The binder covered a mostly helical surface of an SprT-like domain-containing protein from a marine sediment metagenome. Leucine, isoleucine, methionine and phenylalanine made much of this surface hydrophobic, with histidines alongside and a cluster of arginines at one edge.

The target sequence: MNRAANTRDLEVFKREFTKYQELFGLTGITVHFKFESVDGAYACLNLKYRDMVAEVILNSDPVNWSTRRGGIRGAARHEAIHLLLMRLEGEAMYRHATENSIYEAVEETVHRLENVIP

The starting design, a 92-residue minibinder: SLPPINIDFDKLSEYELDAYLALLVVIIIAAARTKDPEIKRELERLRREMLNSPKLQEARKKPPVPFSVKEMMEKNPDFRRTFDLVDRALEN

The predicted pose of the binder on its target:
Amino acid sequence: MNRAANTRDLEVFKREFTKYQELFGLTGITVHFKFESVDGAYACLNLKYRDMVAEVILNSDPVNWSTRRGGIRGAARHEAIHLLLMRLEGEAMYRHATENSIYEAVEETVHRLENVIP
Amino acid sequence: SLPPINIDFDKLSEYELDAYLALLVVIIIAAARTKDPEIKRELERLRREMLNSPKLQEARKKPPVPFSVKEMMEKNPDFRRTFDLVDRALEN
């Protein structure tokens, strides 16, 4: 059965996304959360790489959350993984512009990996 | 037990190889984070296979080829399965 997420779900979504953003070393990206209609998805992500700004939208329409693996938290994690991959995609696109931006992205990722490896 | 994800790197385009190089970073992070021993084992196996692939290692030496994450998720079943495995790893 379809249901709409509520504002409590939005707070869970924000917290979980931010947890993974930090884990992935992506805190240099400014994130704006929105709670709006998203056609055909539980959530979506729009990265404006040149500005280092992302828009992350939790769908406010009724959708079948009971079939979404991991529910609200799973949706947040899913979008955070997309952010990491899109950041790496963008670094490949701009690699020749500056070696320092590639180096900084790699070092940020390395530092986060060091914090989660036992 | 998890069915293995078997990727034929010799059949991948340069575009696809670059996408897999980016995914390797996420695999390393997820393998380090997961508490599920079966998922951890498969991610570590994938990491080793990718690091030992001559095709992927040669791709790292070439100029980067931009790729679309969305397109790879839609059109490459092994990429999508691997992403889903990473997602499962980080769920726990």

In the binder's first helix, A22, V25 and V26 covered the target's leucines L84, L85 and L88. A loop carrying binder P64, P66 and F67 crossed the target near E89, A92 and M93. From the fifth helix, binder F83 sat among target H78, I81, H82 and L85, while binder L90 reached target Y20 and F24.

All structures and outcomes here came from computational assessment of the interface, with nothing measured in an experiment. Each candidate was built from, and compared with, the working design, meaning the best one so far.

## Candidate 1: K61R

K61R, in the binder's third helix, ranked higher than the start and became the working design. The lysine had made no lasting contact, whereas the arginine grazed target Y103 and E107. Its broad, charged end may suit that aromatic and acidic pair, though so light a touch is thin evidence.

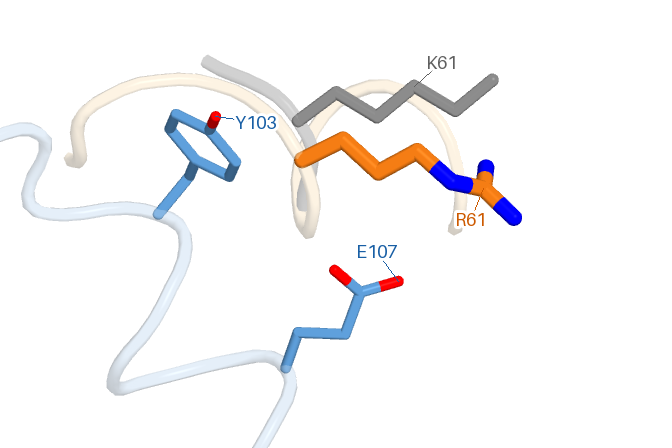
K61R beside target Y103 and E107, with the old binder overlaid on the new pose, the old side chain gray, the new one orange and target residues blue. In every panel, a dashed line is a polar contact in that particular model; the text follows the consensus of the predictions, so the two can differ.

## Candidate 2: K62N, M73I, N92L

Together, K62N, M73I and N92L scored far below the working design. The original residues had only brushed target Y103, H82 and K19, respectively, yet the mutant could not be placed reliably on the target. Those faint contacts did not explain the drop.

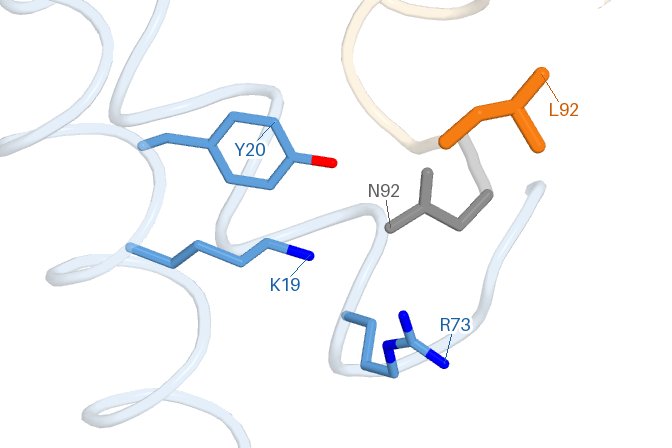
N92L overlaid on the earlier pose, near target K19, Y20 and R73.

## Candidate 3: K62P, V69T, L90S

Predicted binding was much weaker with K62P, V69T and L90S, and no dependable pose emerged. Binder V69 had rested against target L85, M86 and E89, and binder L90 against target F24, R77 and I81. Putting hydroxyls into two largely hydrophobic sites was plausibly costly, though the proline could also have distorted its loop.

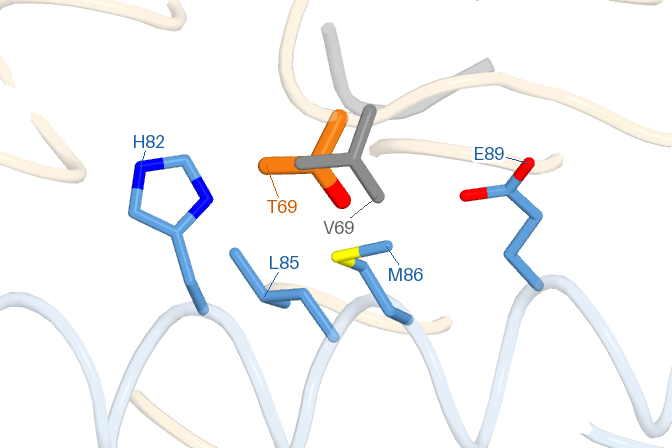
V69T overlaid on the earlier pose, with target H82, L85, M86 and E89.

## Candidate 4: E91A

E91A, near the binder's C terminus, ranked far lower. The glutamate had formed a salt bridge with target R69 and leaned on R77, while alanine only skimmed target Y20 and R77. The binder also shifted, losing first-helix contacts with target F24 and I117, which suggested that the charge pair helped hold this pose.

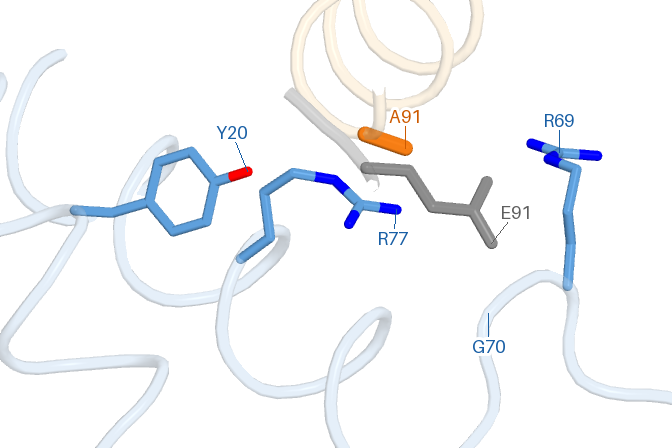
E91A with target Y20, R69 and R77.

## Candidate 5: F83I, L90I

The pair F83I and L90I was predicted to destabilize the complex greatly, leaving its arrangement uncertain. Both fifth-helix positions stayed hydrophobic, so shape probably mattered. Isoleucine branches close to the backbone and lacks the flat ring that binder F83 had placed against target H78 and H82. Either mutation could have been responsible.

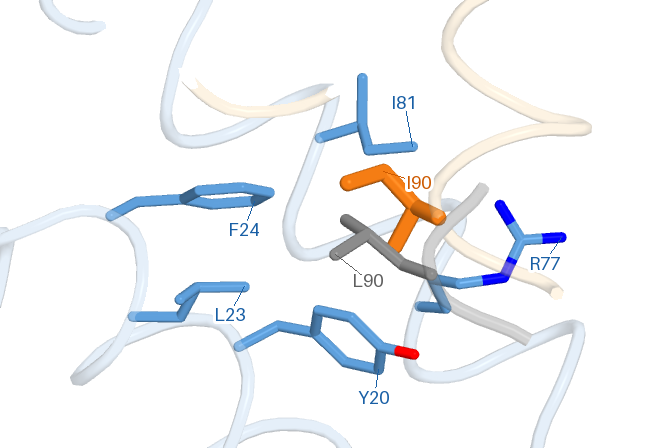
L90I among target Y20, L23, F24, R77 and I81.

## Candidate 6: F83Y, E91D

With F83Y and E91D, the candidate scored far below the working design and had no trustworthy pose. Tyrosine added a hydroxyl at the site between the target's histidines, and aspartate shortened the side chain that had reached target R69. Both changes may have upset the local geometry.

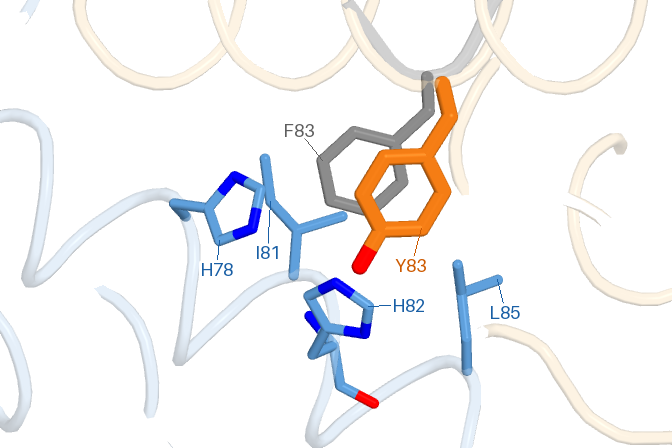
F83Y overlaid on the earlier pose, among target H78, I81, H82 and L85.

## Candidate 7: L23M, K70D, M73L

L23M, K70D and M73L strengthened predicted binding, and all three were carried forward. Binder K70 had lacked a steady partner, but D70 hydrogen-bonded to target H82. Binder M23 preserved the contact with target L85, and binder L73, like the methionine before it, only grazed target H82. A shift in pose also brought binder V86 against target I81. The hydrogen bond was a plausible contributor, although K70D was never tested alone.

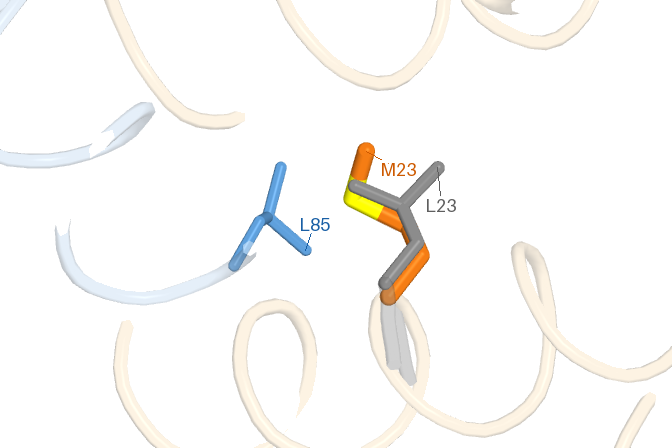
L23M beside target L85, with the old binder overlaid on the new pose.

## Candidate 8: F83H

On its own, F83H ranked far lower, and the binder's placement became uncertain. Histidine kept a ring, but a smaller and more polar one. The site formed by target H78, I81, H82 and L85 apparently preferred phenylalanine's nonpolar face, despite its own two histidines.

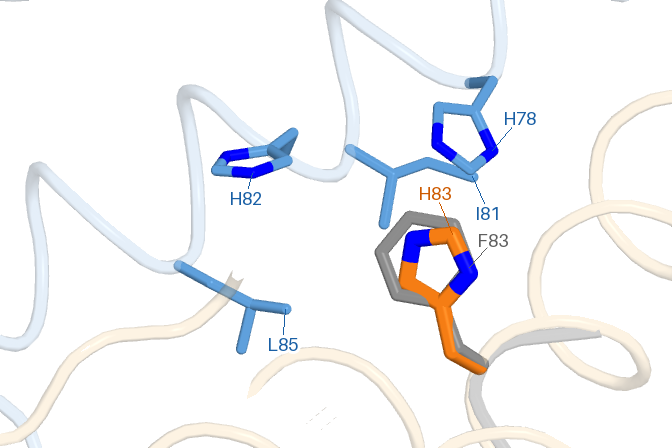
F83H overlaid on the earlier pose, with target H78, I81, H82 and L85.

## Candidate 9: P63R, F83Y, L90M

Combining P63R, F83Y and L90M made predicted binding much weaker. Binder Y83 added hydrogen bonds to target H78 and H82, and binder M90 kept a backbone hydrogen bond to target Y20. However, position 90 lost touch with target I81, and position 63 lost its backbone hydrogen bond to target R95. The new polar contacts may not have repaid those losses or the cost of removing water from a hydroxyl.

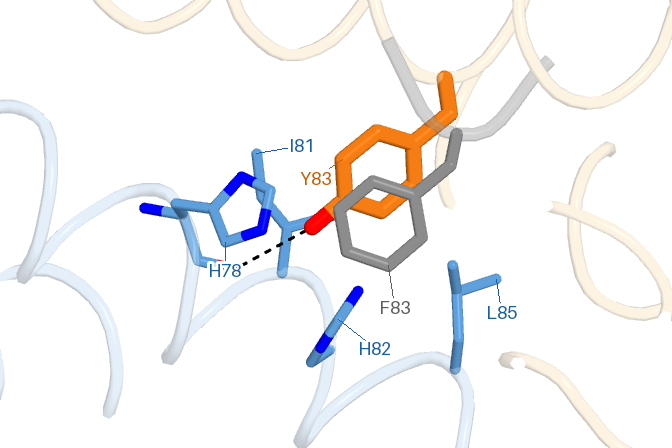
F83Y with target H78, I81, H82 and L85.

## Candidate 10: V25A

V25A scored below the working design. In the binder's first helix, valine had lain against target L88 and Y94, whereas alanine scarcely reached target L88 and I102. A lone methyl group was probably too small to cover this patch.

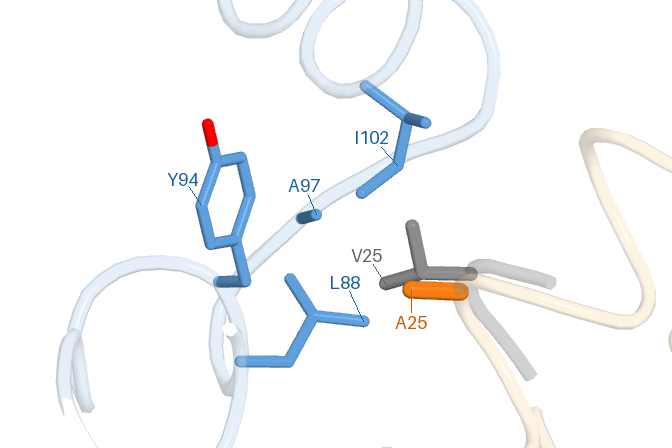
V25A near target L88, Y94, A97 and I102.

## Candidate 11: D70Y

D70Y was predicted to destabilize the complex severely. Tyrosine lay against target H82 and hydrogen-bonded to the backbone of target L45, but gave up the aspartate's hydrogen bond to H82. Binder V86 also left target I81, and binder D87 lost a salt bridge to target R68. The bulky ring seemed to unsettle the fifth helix's fit.

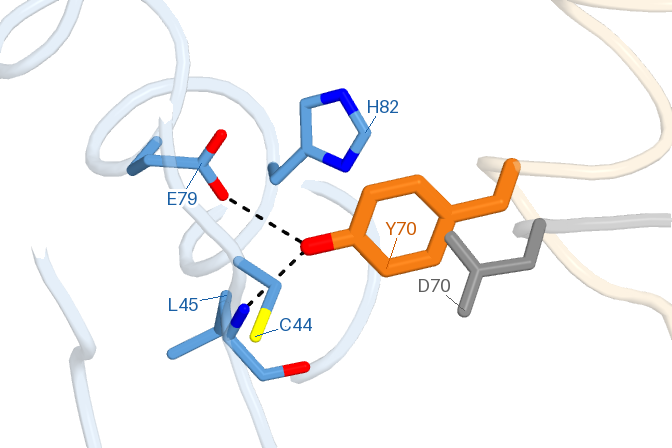
D70Y with target C44, L45, E79 and H82.

## Candidate 12: V25N, K75N

The candidate carrying V25N and K75N ranked higher and became the working design. Binder N25 lost target Y94 but, unlike alanine, stayed against target L88. Position 75 had no steady contact before or after. The pose shifted, bringing binder P66 onto target H96 and separating binder D87 from target R68. The gain may have come from this reseating and could not be assigned to either mutation.

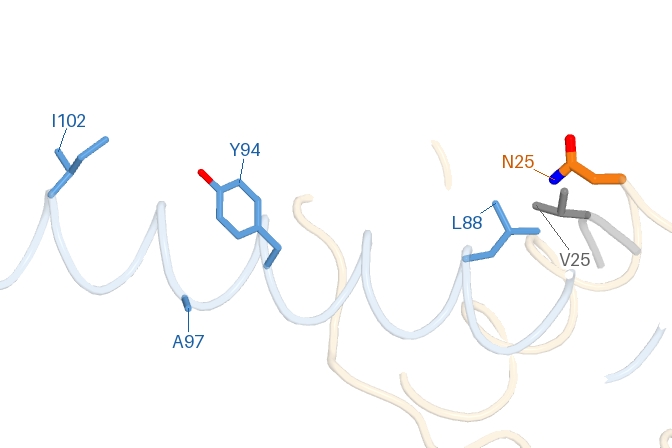
V25N near target L88, Y94, A97 and I102.

## Candidate 13: Y15W, D87E

Y15W with D87E scored above the working design, and both were kept. Binder E87 traded the aspartate's salt bridge with target R77 for one with R68, retained the backbone hydrogen bond to R77, and added a hydrogen bond to target H78. Binder M23 lost contact with target L85. Since position 15 never steadily met the target, glutamate's extra reach was the likelier explanation, though it was not isolated.

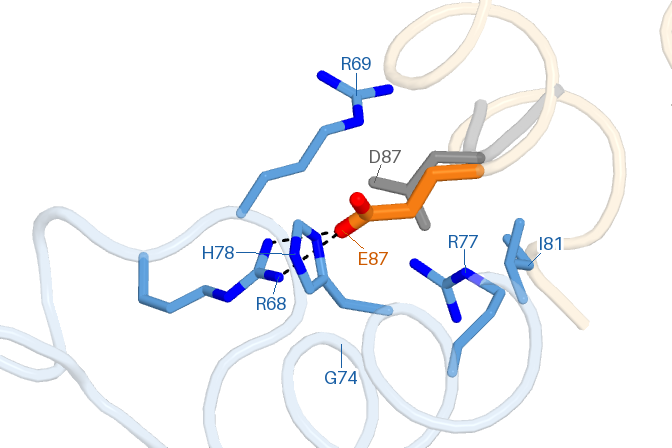
D87E among target R68, R69, R77, H78 and I81.

## Candidate 14: I29V, F79N

Predicted binding weakened sharply with I29V and F79N. Binder V29 still met target F24, while position 79 lost a faint contact with target L85. Elsewhere, binder V69 lost its backbone hydrogen bond to target E89, and binder E87 no longer rested against target R77. F79 may have supported the binder's own fold, since the direct changes looked modest.

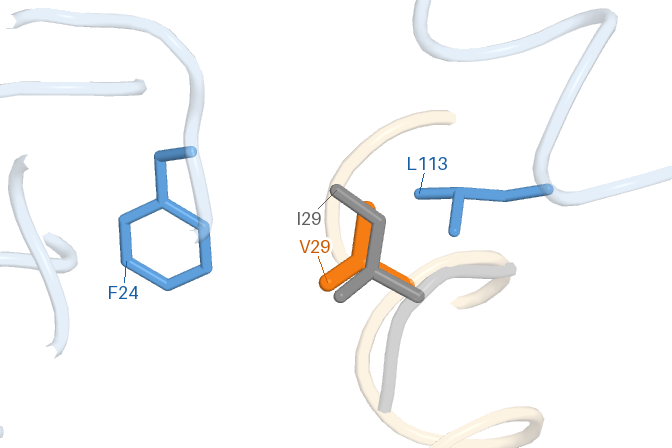
I29V near target F24 and L113, with the old binder overlaid on the new pose.

## Candidate 15: S1G, V69F

S1G and V69F together ranked far lower. Position 1 made no steady contact in either form. Binder F69 touched target H82 and L85 but lost the valine's contact with target M86 and its backbone hydrogen bond to target E89. The pose moved, pulling binder P64 from target R95 and H96, and binder I29 from target F24. The ring was probably too large for this spot.

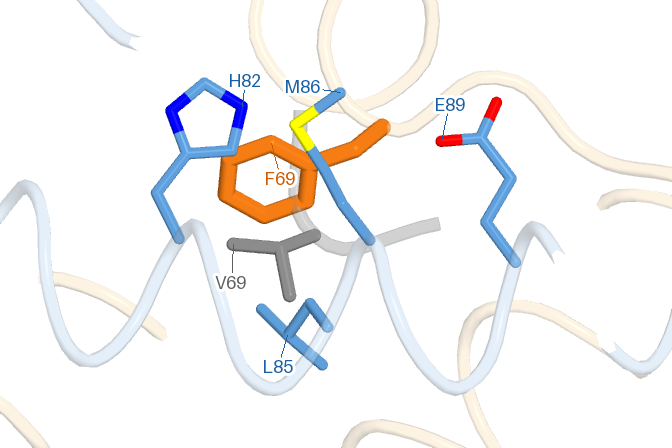
V69F with target H82, L85, M86 and E89.

## Candidate 16: F83H, R88D

Pairing F83H with R88D scored far below the working design. Binder D88 replaced a like-charge encounter with target R69 by a salt bridge, but binder H83 kept only target H78 and I81, losing H82 and L85. Given candidate 8, histidine was the likely cause, masking any benefit of the charge reversal.

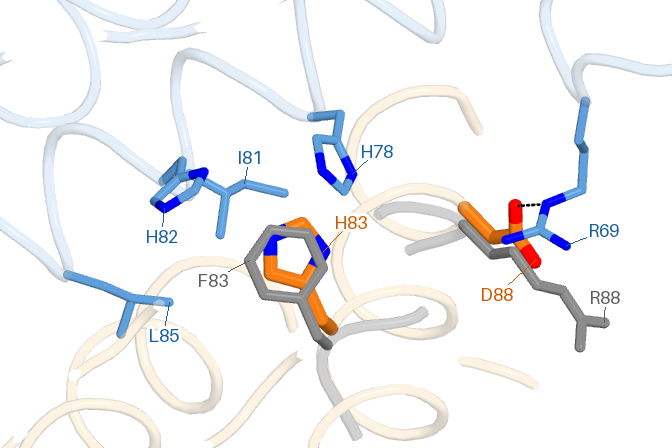
F83H and R88D with target R69, H78, I81, H82 and L85.

## Candidate 17: A22V, F83L, L90K

A22V, F83L and L90K were predicted to destabilize the complex greatly, and no reliable pose remained. They added bulk against target L88, removed the ring beside the target's histidines, and put a charge where leucine had met target F24 and I81. Any of these could have contributed.

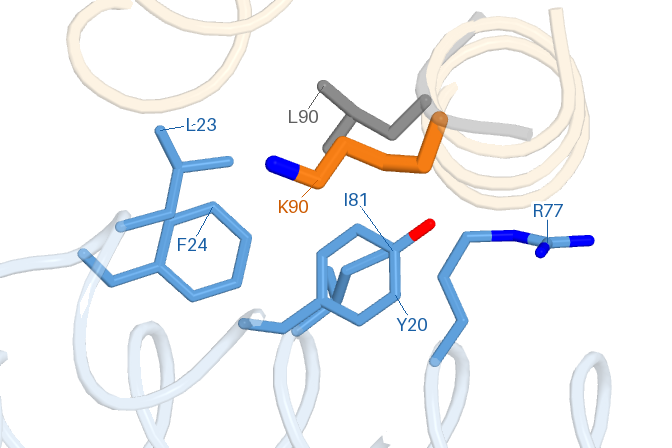
L90K overlaid on the earlier pose, among target Y20, L23, F24, R77 and I81.

## Candidate 18: N25Q, V86A, E87D

N25Q, V86A and E87D left predicted binding about the same and were not adopted. Binder Q25 stayed on target L88, while binder A86 hardly reached target I81. Binder D87 formed salt bridges with target R69 and R77 instead of R68, and lost target H78. New contacts, including binder V26 with target I81, may have balanced the losses.

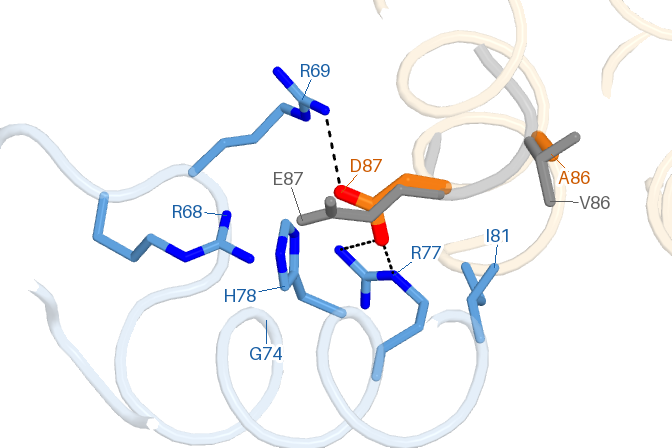
E87D and V86A with target R68, R69, R77, H78 and I81.

## Candidate 19: E91A

Tried again, E91A ranked about level with the working design, which stayed unchanged. Alanine lost the salt bridge to target R69 but remained against R77, and binder D84 paired with target R69 instead. That replacement may explain why a mutation so costly in candidate 4 was tolerated here.

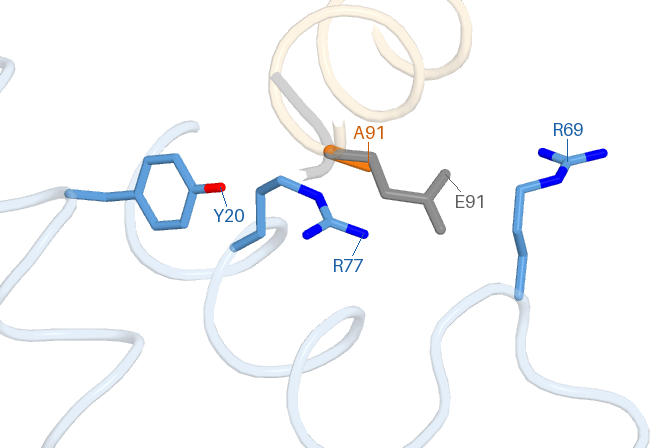
E91A beside target Y20, R69 and R77.

## The final design

Candidate 13 was the best overall and ranked far higher than the start. It carried Y15W, L23M, V25N, K61R, K70D, M73L, K75N and D87E.

Its sequence: SLPPINIDFDKLSEWELDAYLAMLNVIIIAAARTKDPEIKRELERLRREMLNSPKLQEARRKPPVPFSVDEMLENNPDFRRTFDLVERALEN

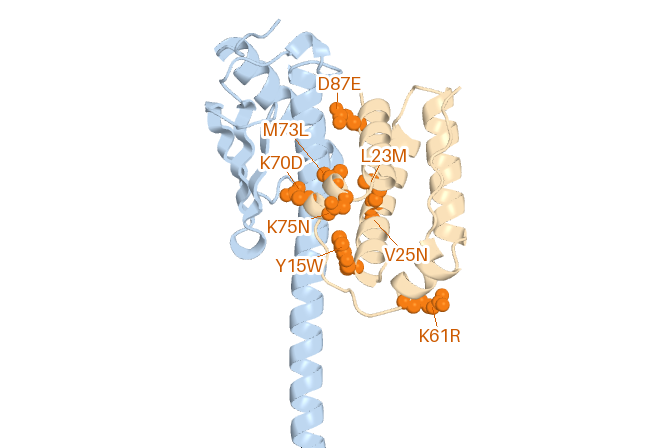
The final complex, with the target pale blue, the binder pale orange and side chains that differ from the start as orange spheres.

## What this target wanted

The predictions favored closely fitted hydrophobic side chains: phenylalanine at binder position 83 among target H78, I81, H82 and L85, leucine at 90 against target F24 and I81, and valine at 69 against target L85 and M86. Every candidate that altered one of these fell far behind, although only F83 was changed alone. At binder position 25, the better designs had enough side chain to reach target L88, even if it was polar.

Around that core, the predictions favored acidic binder residues: aspartate at 70 for target H82, glutamate or aspartate at 87 for the target's arginines, and a partner for target R69, supplied by binder E91 or apparently D84. They argued against large aromatics at binder positions 69 and 70, alanine at 25, polar or reshaped replacements at 83 and 90, and giving up core packing for an extra hydrogen bond or salt bridge.